Client: What chemical problem does this site pose for a binder?

Consultant: It mixes greasy side chains with charged and polar groups, spread over helices, strands and loops. A binder has to cover the former without leaving the latter buried and unpaired. The target is a GNAT acetyltransferase domain-containing protein from Bacillota.

Client: We begin with a 73-residue minibinder.

Target: MDISYKFATNEDLEFLVDMRIRDLKMFSNKKVDDKTIQNIREFYYSKIVKNECFTLLGISNNKVIATATIYYYDILLSNENSKGKVGQITNVWVSEEFRKQGIAAYMIKRLINISRDNVGMICLNSSKDALKLYNKIGFIKKDNYLIYNL

Starting binder: MSSEEFFKLMMQFLDILKKAFSGKKLSDEEYQELHKLYSELVKNLAGNPYRDTLVDALASLMIKAGKENQKNQ

Folding the sequences together gives this model.
């Protein structure tokens, strides 16, 4: 059970695209169209090169067995976020064989660590199954957050 | 690891940081070159007992450099 970790580079681009498509299908069951796939590819390519997106890959026996991504965006400055930047965590996955060994928590903590001096908050959308994990790491639920779908 | 090998790794680390903290907004070509240097350094850190610490420090500093370079535009 030897696990090594690396941050993805552009050499991992097609893996990252496939990872994202898989995650979207798990949440919506809808097909992802070709335009969306190309936009996802352009996102990863551009953002990785500019250090605006980091995906940590956990590798065992030359296979990716775990992932976690953080990317950044600007928001209007506030007392809650005086830096005006948010880190968004997504694509959190651990292979079933490797689950319940603290791997996801380890990867999330590394993403927080590299980001902490440059963002004012880190956020994510959690599955019901992952809520206990994120609460244990220190994430809190934010009430009264509303969306208007366009 | 020999002291010479360590010195060479630290020179690569410093070369990346010098380019990242350029004092100006980097072009797309400059980011691509920086990314190639980063990728090479990470490969050269294979088997190093401090690899994860060094990689995390480098990632944190490159994020900061991008922020600092934007202030000078």

How should I read your answers?

Consultant: Every structure and binding effect here is a prediction, and none is measured. Swaps are always in the binder, whose second and third helices face the target. Each step is compared with the baseline, the best design up to that point.

Client: How does Q32E+S39T+D56T fare against the baseline?

Consultant: Far worse, by prediction. In the baseline, the binder's Gln32 hydrogen-bonds to target Tyr45, and its Ser39 grazes target Thr9. Its Asp56 forms a salt bridge with target Arg110 and rests against Ile114. Threonine cannot supply that negative charge, which may matter, but the variant has no reliable pose and the three swaps cannot be separated.

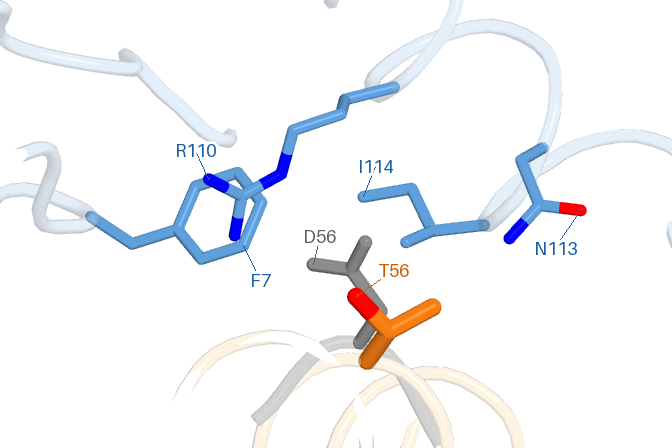
D56T, laid onto the earlier design's pose near target Phe7, Arg110, Asn113 and Ile114, with the old side chain gray, the new one orange and target residues blue. The close-ups each come from a single predicted structure, whose polar contacts are dashed; the discussion ignores those that don't recur across predictions.

Client: Would A59K improve, impair or maintain binding?

Consultant: It likely impairs it. The binder's Ala59, on helix 3, lies against target Phe54 and Ile114. The variant's placement is uncertain, but a long, charged lysine seems poorly suited to that hydrophobic spot.

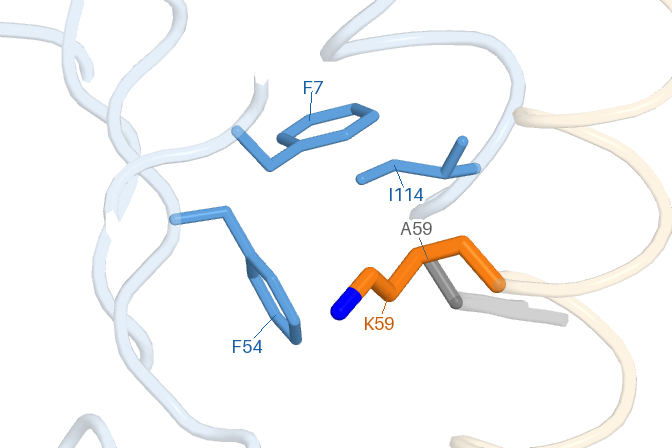
A59K beside target Phe7, Phe54 and Ile114.

Client: Is L34Q worth pursuing?

Consultant: Not on this showing, since predicted binding is about unchanged. The binder's Leu34, on helix 2, has no steady target contact. Glutamine adds a hydrogen bond to target Asn51, while the binder's Tyr31 loses its packing on target Val49. The two effects may cancel, and the swap is not kept.

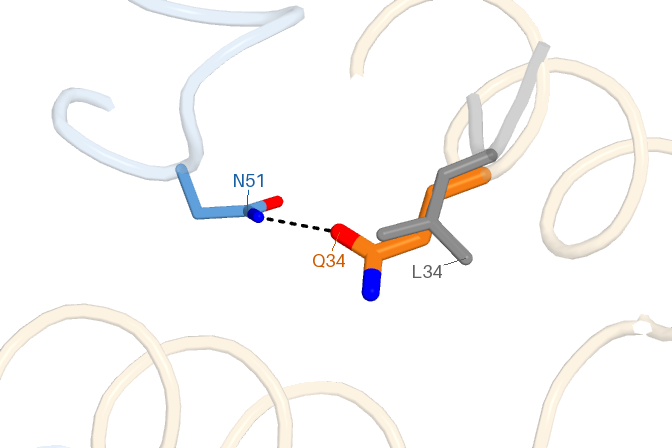
L34Q beside target Asn51.

Client: Say we engineer in A59G. Gain, loss or no real change?

Consultant: A large predicted loss, with no dependable pose. Glycine removes the methyl group that meets target Phe54 and Ile114, and it also tends to destabilize helices. Taken with the lysine result, this suggests a position suited to something small and nonpolar.

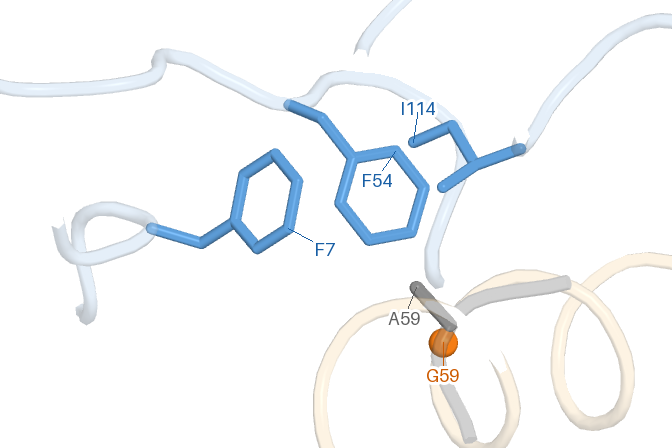
A59G, overlaid on the earlier design's pose, with target Phe7, Phe54 and Ile114.

Client: Does H35V+R51Q+I63L leave binding better or worse?

Consultant: Worse, as modelled. The binder's His35 packs against target Thr9, Asn10 and Val49 and hydrogen-bonds to the Asn10 backbone. Its Arg51 bonds to the backbone of target Tyr5, and its Ile63 nestles among target Phe54, Tyr72, Ile114 and Asn118. Three contact points change together and the variant cannot be placed with confidence, so no single swap takes the blame.

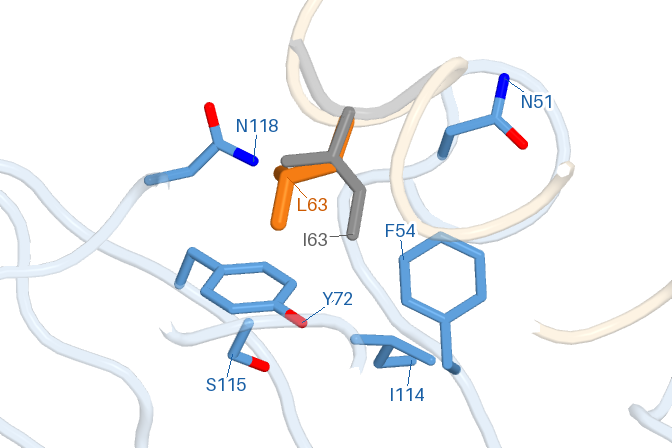
I63L among target Asn51, Phe54, Tyr72, Ile114, Ser115 and Asn118.

Client: Can R51V+K67L be regarded as beneficial?

Consultant: No, it is predicted to be detrimental. A valine side chain cannot make the bond from binder Arg51 to the target's Tyr5 backbone. The binder's Lys67 only brushes target Lys83 and Asn118, so it has less to lose. With no trustworthy pose, that division of blame is only a guess.

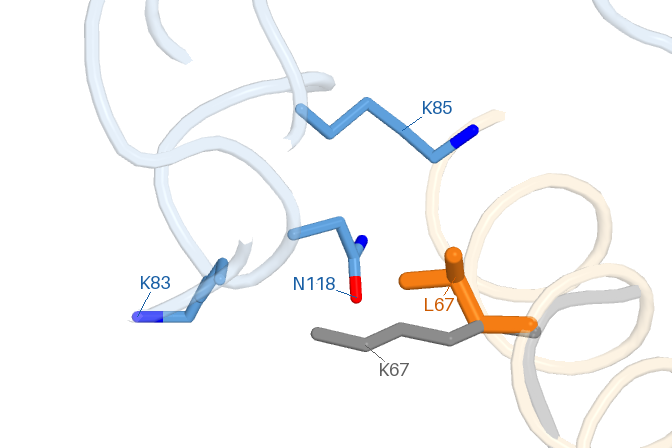
K67L near target Lys83, Lys85 and Asn118.

Client: How does D52T+K64E compare with the baseline?

Consultant: It is predicted to fare worse. The binder's Asp52 lies against target Arg110 and forms a salt bridge with it, whereas its Lys64 hardly reaches target Asn118. The new arrangement is unresolved. Still, this is another losing variant that removes an acidic partner of Arg110, which hints that the pairing matters.

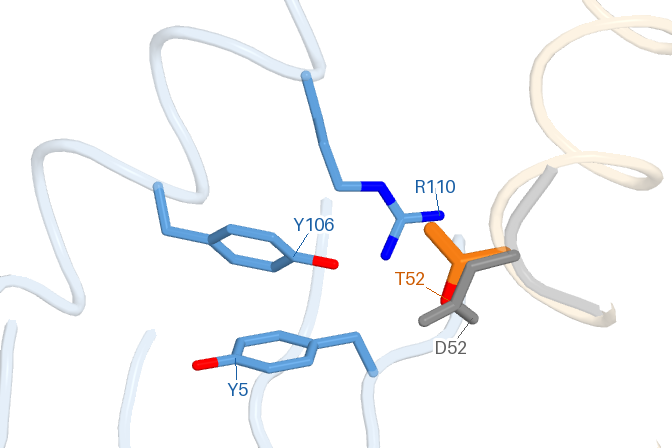
D52T, superposed on the earlier design's pose, with target Tyr5, Tyr106 and Arg110.

Client: Would R51V alone improve, impair or maintain binding?

Consultant: It likely impairs it greatly, and no convincing pose emerges. This isolates binder Arg51. Its long side chain reaches the backbone of target Tyr5, in a strand, whereas valine is short, nonpolar and a poorer helix former. Either the lost bond or the helix could be responsible. The contacts do not explain why the drop is milder alongside K67L.

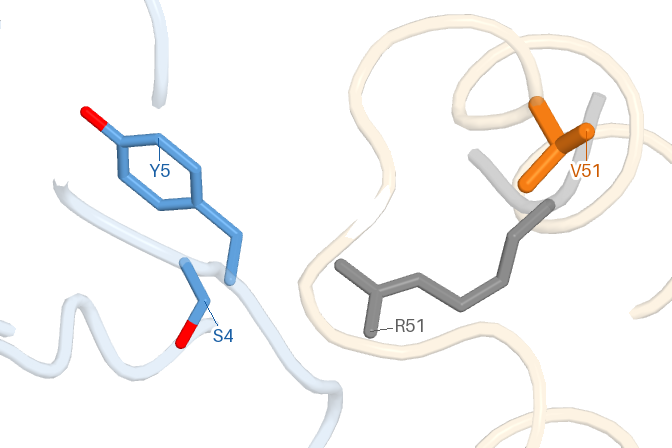
R51V near target Ser4 and Tyr5.

Client: Is H35L+V55Q+S60A worth pursuing?

Consultant: Yes, it is predicted to bind far better, and it becomes the baseline. The binder's Leu35 gives up histidine's packing and hydrogen bond, only skimming target Val49 and Asn51. Its Gln55 keeps valine's contact with target Phe7 and adds hydrogen bonds to the Tyr5 backbone and Arg110. Its Ala60 sits on target Ile114 as serine does, without a hydroxyl to satisfy.

Elsewhere, the binder's Tyr31 trades packing on target Val49 and Lys50 for hydrogen bonds to the Val49 backbone and Asn51. Its Asp52 gains a bond to target Tyr106, and its Asp28 loses a salt bridge with target Lys50. Glutamine's added bonds are a plausible contributor, but the credit belongs to the trio.

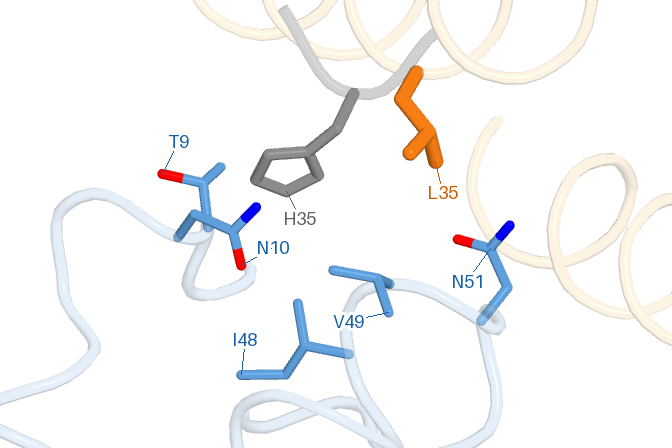
H35L with target Thr9, Asn10, Ile48, Val49 and Asn51.

Client: Say we put in L58I. Gain, loss or no real change?

Consultant: A predicted loss. Neither residue touches the target steadily from this helix 3 position, so contacts do not explain it. Isoleucine branches close to the backbone and might disturb the binder's own packing.

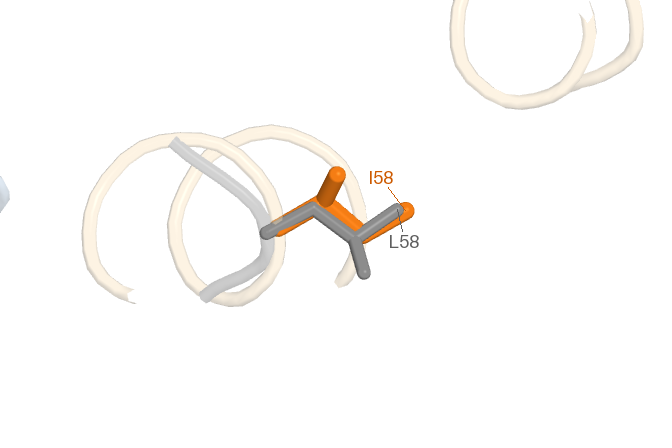
L58I, with no target residue close enough to be drawn.

Client: Does K43Y+A60Y+G66Q leave binding better or worse?

Consultant: Far worse, by prediction, and without a credible pose. Tyrosine cannot keep the salt bridge from binder Lys43 to target Glu11. The other swaps add bulk where binder Ala60 meets target Ile114 and where binder Gly66 passes target Lys50 and Asn51. Crowding is plausible, though no swap is isolated.

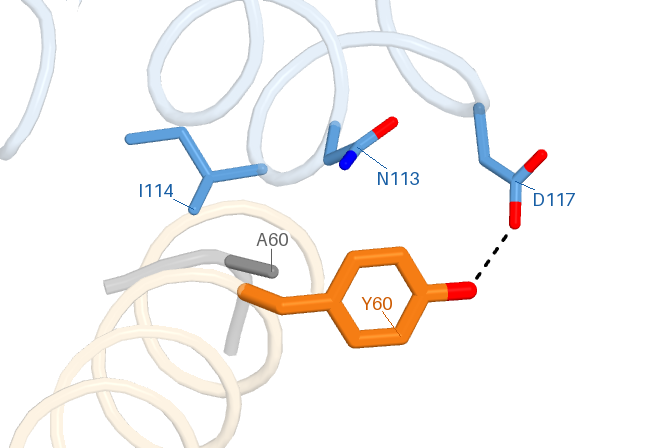
A60Y near target Asn113, Ile114 and Asp117.

Client: Can D52E+I63A be regarded as beneficial?

Consultant: No, the prediction is that it is detrimental. The binder's Glu52 preserves aspartate's salt bridge with target Arg110 and hydrogen bond to Tyr106. Its Ala63, however, touches only target Phe54, where isoleucine also reaches Tyr72, Ile114 and Asn118. The binder's Asp56 loses its packing on target Arg110 and a bond to Asn113. New bonds from binder Arg51 to target Ser4 and Tyr5, and from binder Gln70 to target Lys85, apparently do not compensate. I suspect the lost bulk at 63, though the swaps come as a pair.

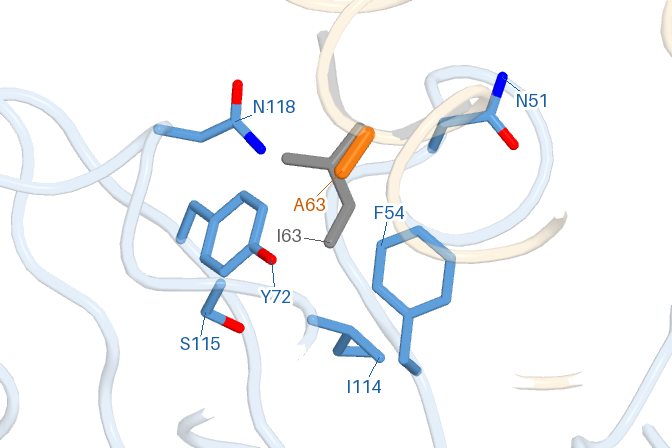
I63A among target Asn51, Phe54, Tyr72, Ile114, Ser115 and Asn118.

Client: How does Y31L fare against the baseline?

Consultant: Better, as computed, so it is carried forward. The binder's Leu31 gives up tyrosine's hydrogen bonds to target Val49 and Asn51 and only lightly touches Val49 and Lys50. Meanwhile, the binder's Gln32 bonds to target Tyr45, its Leu35 packs against target Ile48, and its Arg51 bonds to the target's Tyr5 backbone. The binder's Gln55 loses its contacts with target Phe7 and Arg110, and its Asp52 loses a backbone bond to that arginine. The smaller side chain may let helix 2 settle more favorably, so hydrogen bonds alone are a poor guide to a residue's worth.

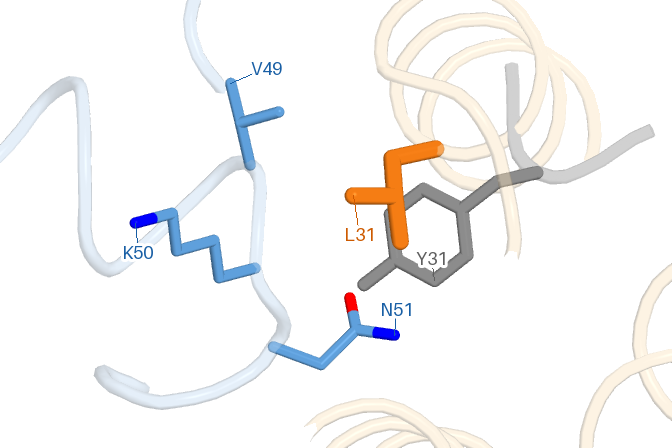
Y31L beside target Val49, Lys50 and Asn51.

Client: Would D28E+L34Q improve, impair or maintain binding?

Consultant: It likely improves it, and both swaps join the baseline. The binder's Asp28 has no steady partner by now, while the longer glutamate reaches target Tyr45 for a hydrogen bond. Its Gln34 bonds to target Asn51 and the Val49 backbone, where leucine merely grazes Asn51. Its Leu31 also packs against target Lys50.

Those Gln34 partners are the ones released by Y31L, which could explain why a previously neutral swap now appears in an improved design. Glu28 could equally be responsible.

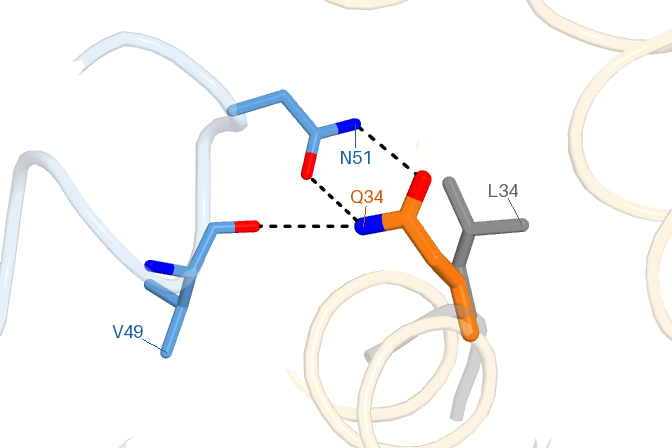
L34Q with target Val49 and Asn51.

Client: Is K67A worth pursuing?

Consultant: Not for binding, which is predicted to stay about the same. In this baseline, the binder's Lys67 lies along target Lys85 and hydrogen-bonds to the Asn118 backbone. Alanine keeps only a faint touch on Lys85, so those contacts seem to contribute little. The baseline keeps lysine.

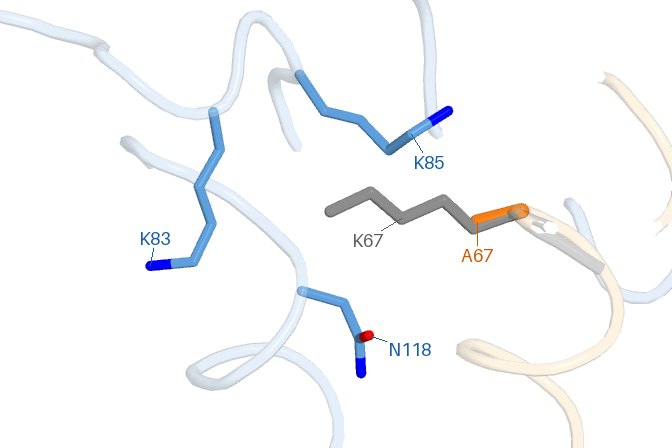
K67A near target Lys83, Lys85 and Asn118.

Client: Say we introduce T53K. Gain, loss or no real change?

Consultant: No real change is expected, and the swap is not kept. Neither threonine nor lysine at this helix 3 position makes steady contact with the target, which fits the result.

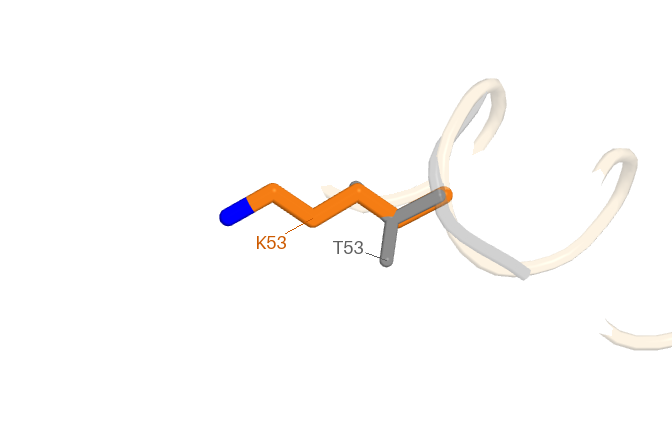
T53K, with no target residue near enough to be shown.

Client: Which design comes out best overall?

Consultant: The one carrying D28E+Y31L+L34Q+H35L+V55Q+S60A. It is predicted to bind far better than the start, with a confidently modelled interface.

Final binder: MSSEEFFKLMMQFLDILKKAFSGKKLSEEELQEQLKLYSELVKNLAGNPYRDTLQDALAALMIKAGKENQKNQ

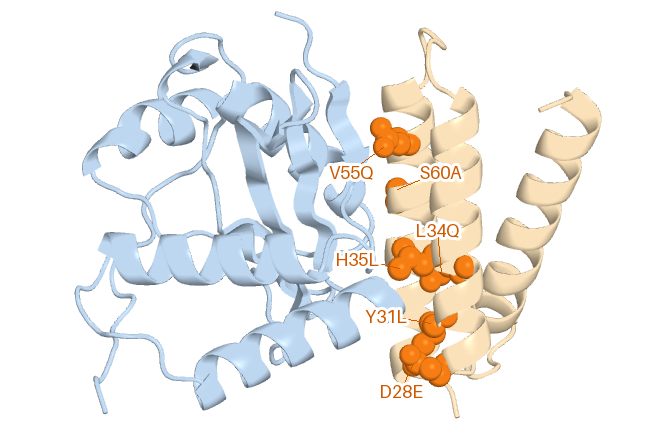
The whole final complex, with the target pale blue, the binder pale orange and side chains that differ from the start as orange spheres.

Client: What does this target want from a binder?

Consultant: On helix 3, the predictions favor a hydrophobic center. Small Ala59 fits against target Phe7, Phe54 and Ile114, Ala60 adjoins Ile114, and the larger Ile63 spans Phe54, Tyr72, Ile114 and Asn118. Beside these, the binder's acidic Asp52 and Asp56 pair with target Arg110, while its long, polar Arg51 and Gln55 bond to the target's Tyr5 backbone.

On helix 2, they favor leucines at 31 and 35, together covering target Ile48, Val49 and Lys50. Polar side chains flank them, with Glu28 and Gln32 bonding to target Tyr45, and Gln34 to target Asn51 and the Val49 backbone.

The clearest things to avoid are lysine or glycine at binder position 59, valine at 51 and isoleucine at 58. Removing the acids at 52 or 56, adding bulk at 60 and shrinking 63 also look unfavorable, though that evidence comes only from combined swaps. Positions 53 and 67 appear tolerant of the swaps tried.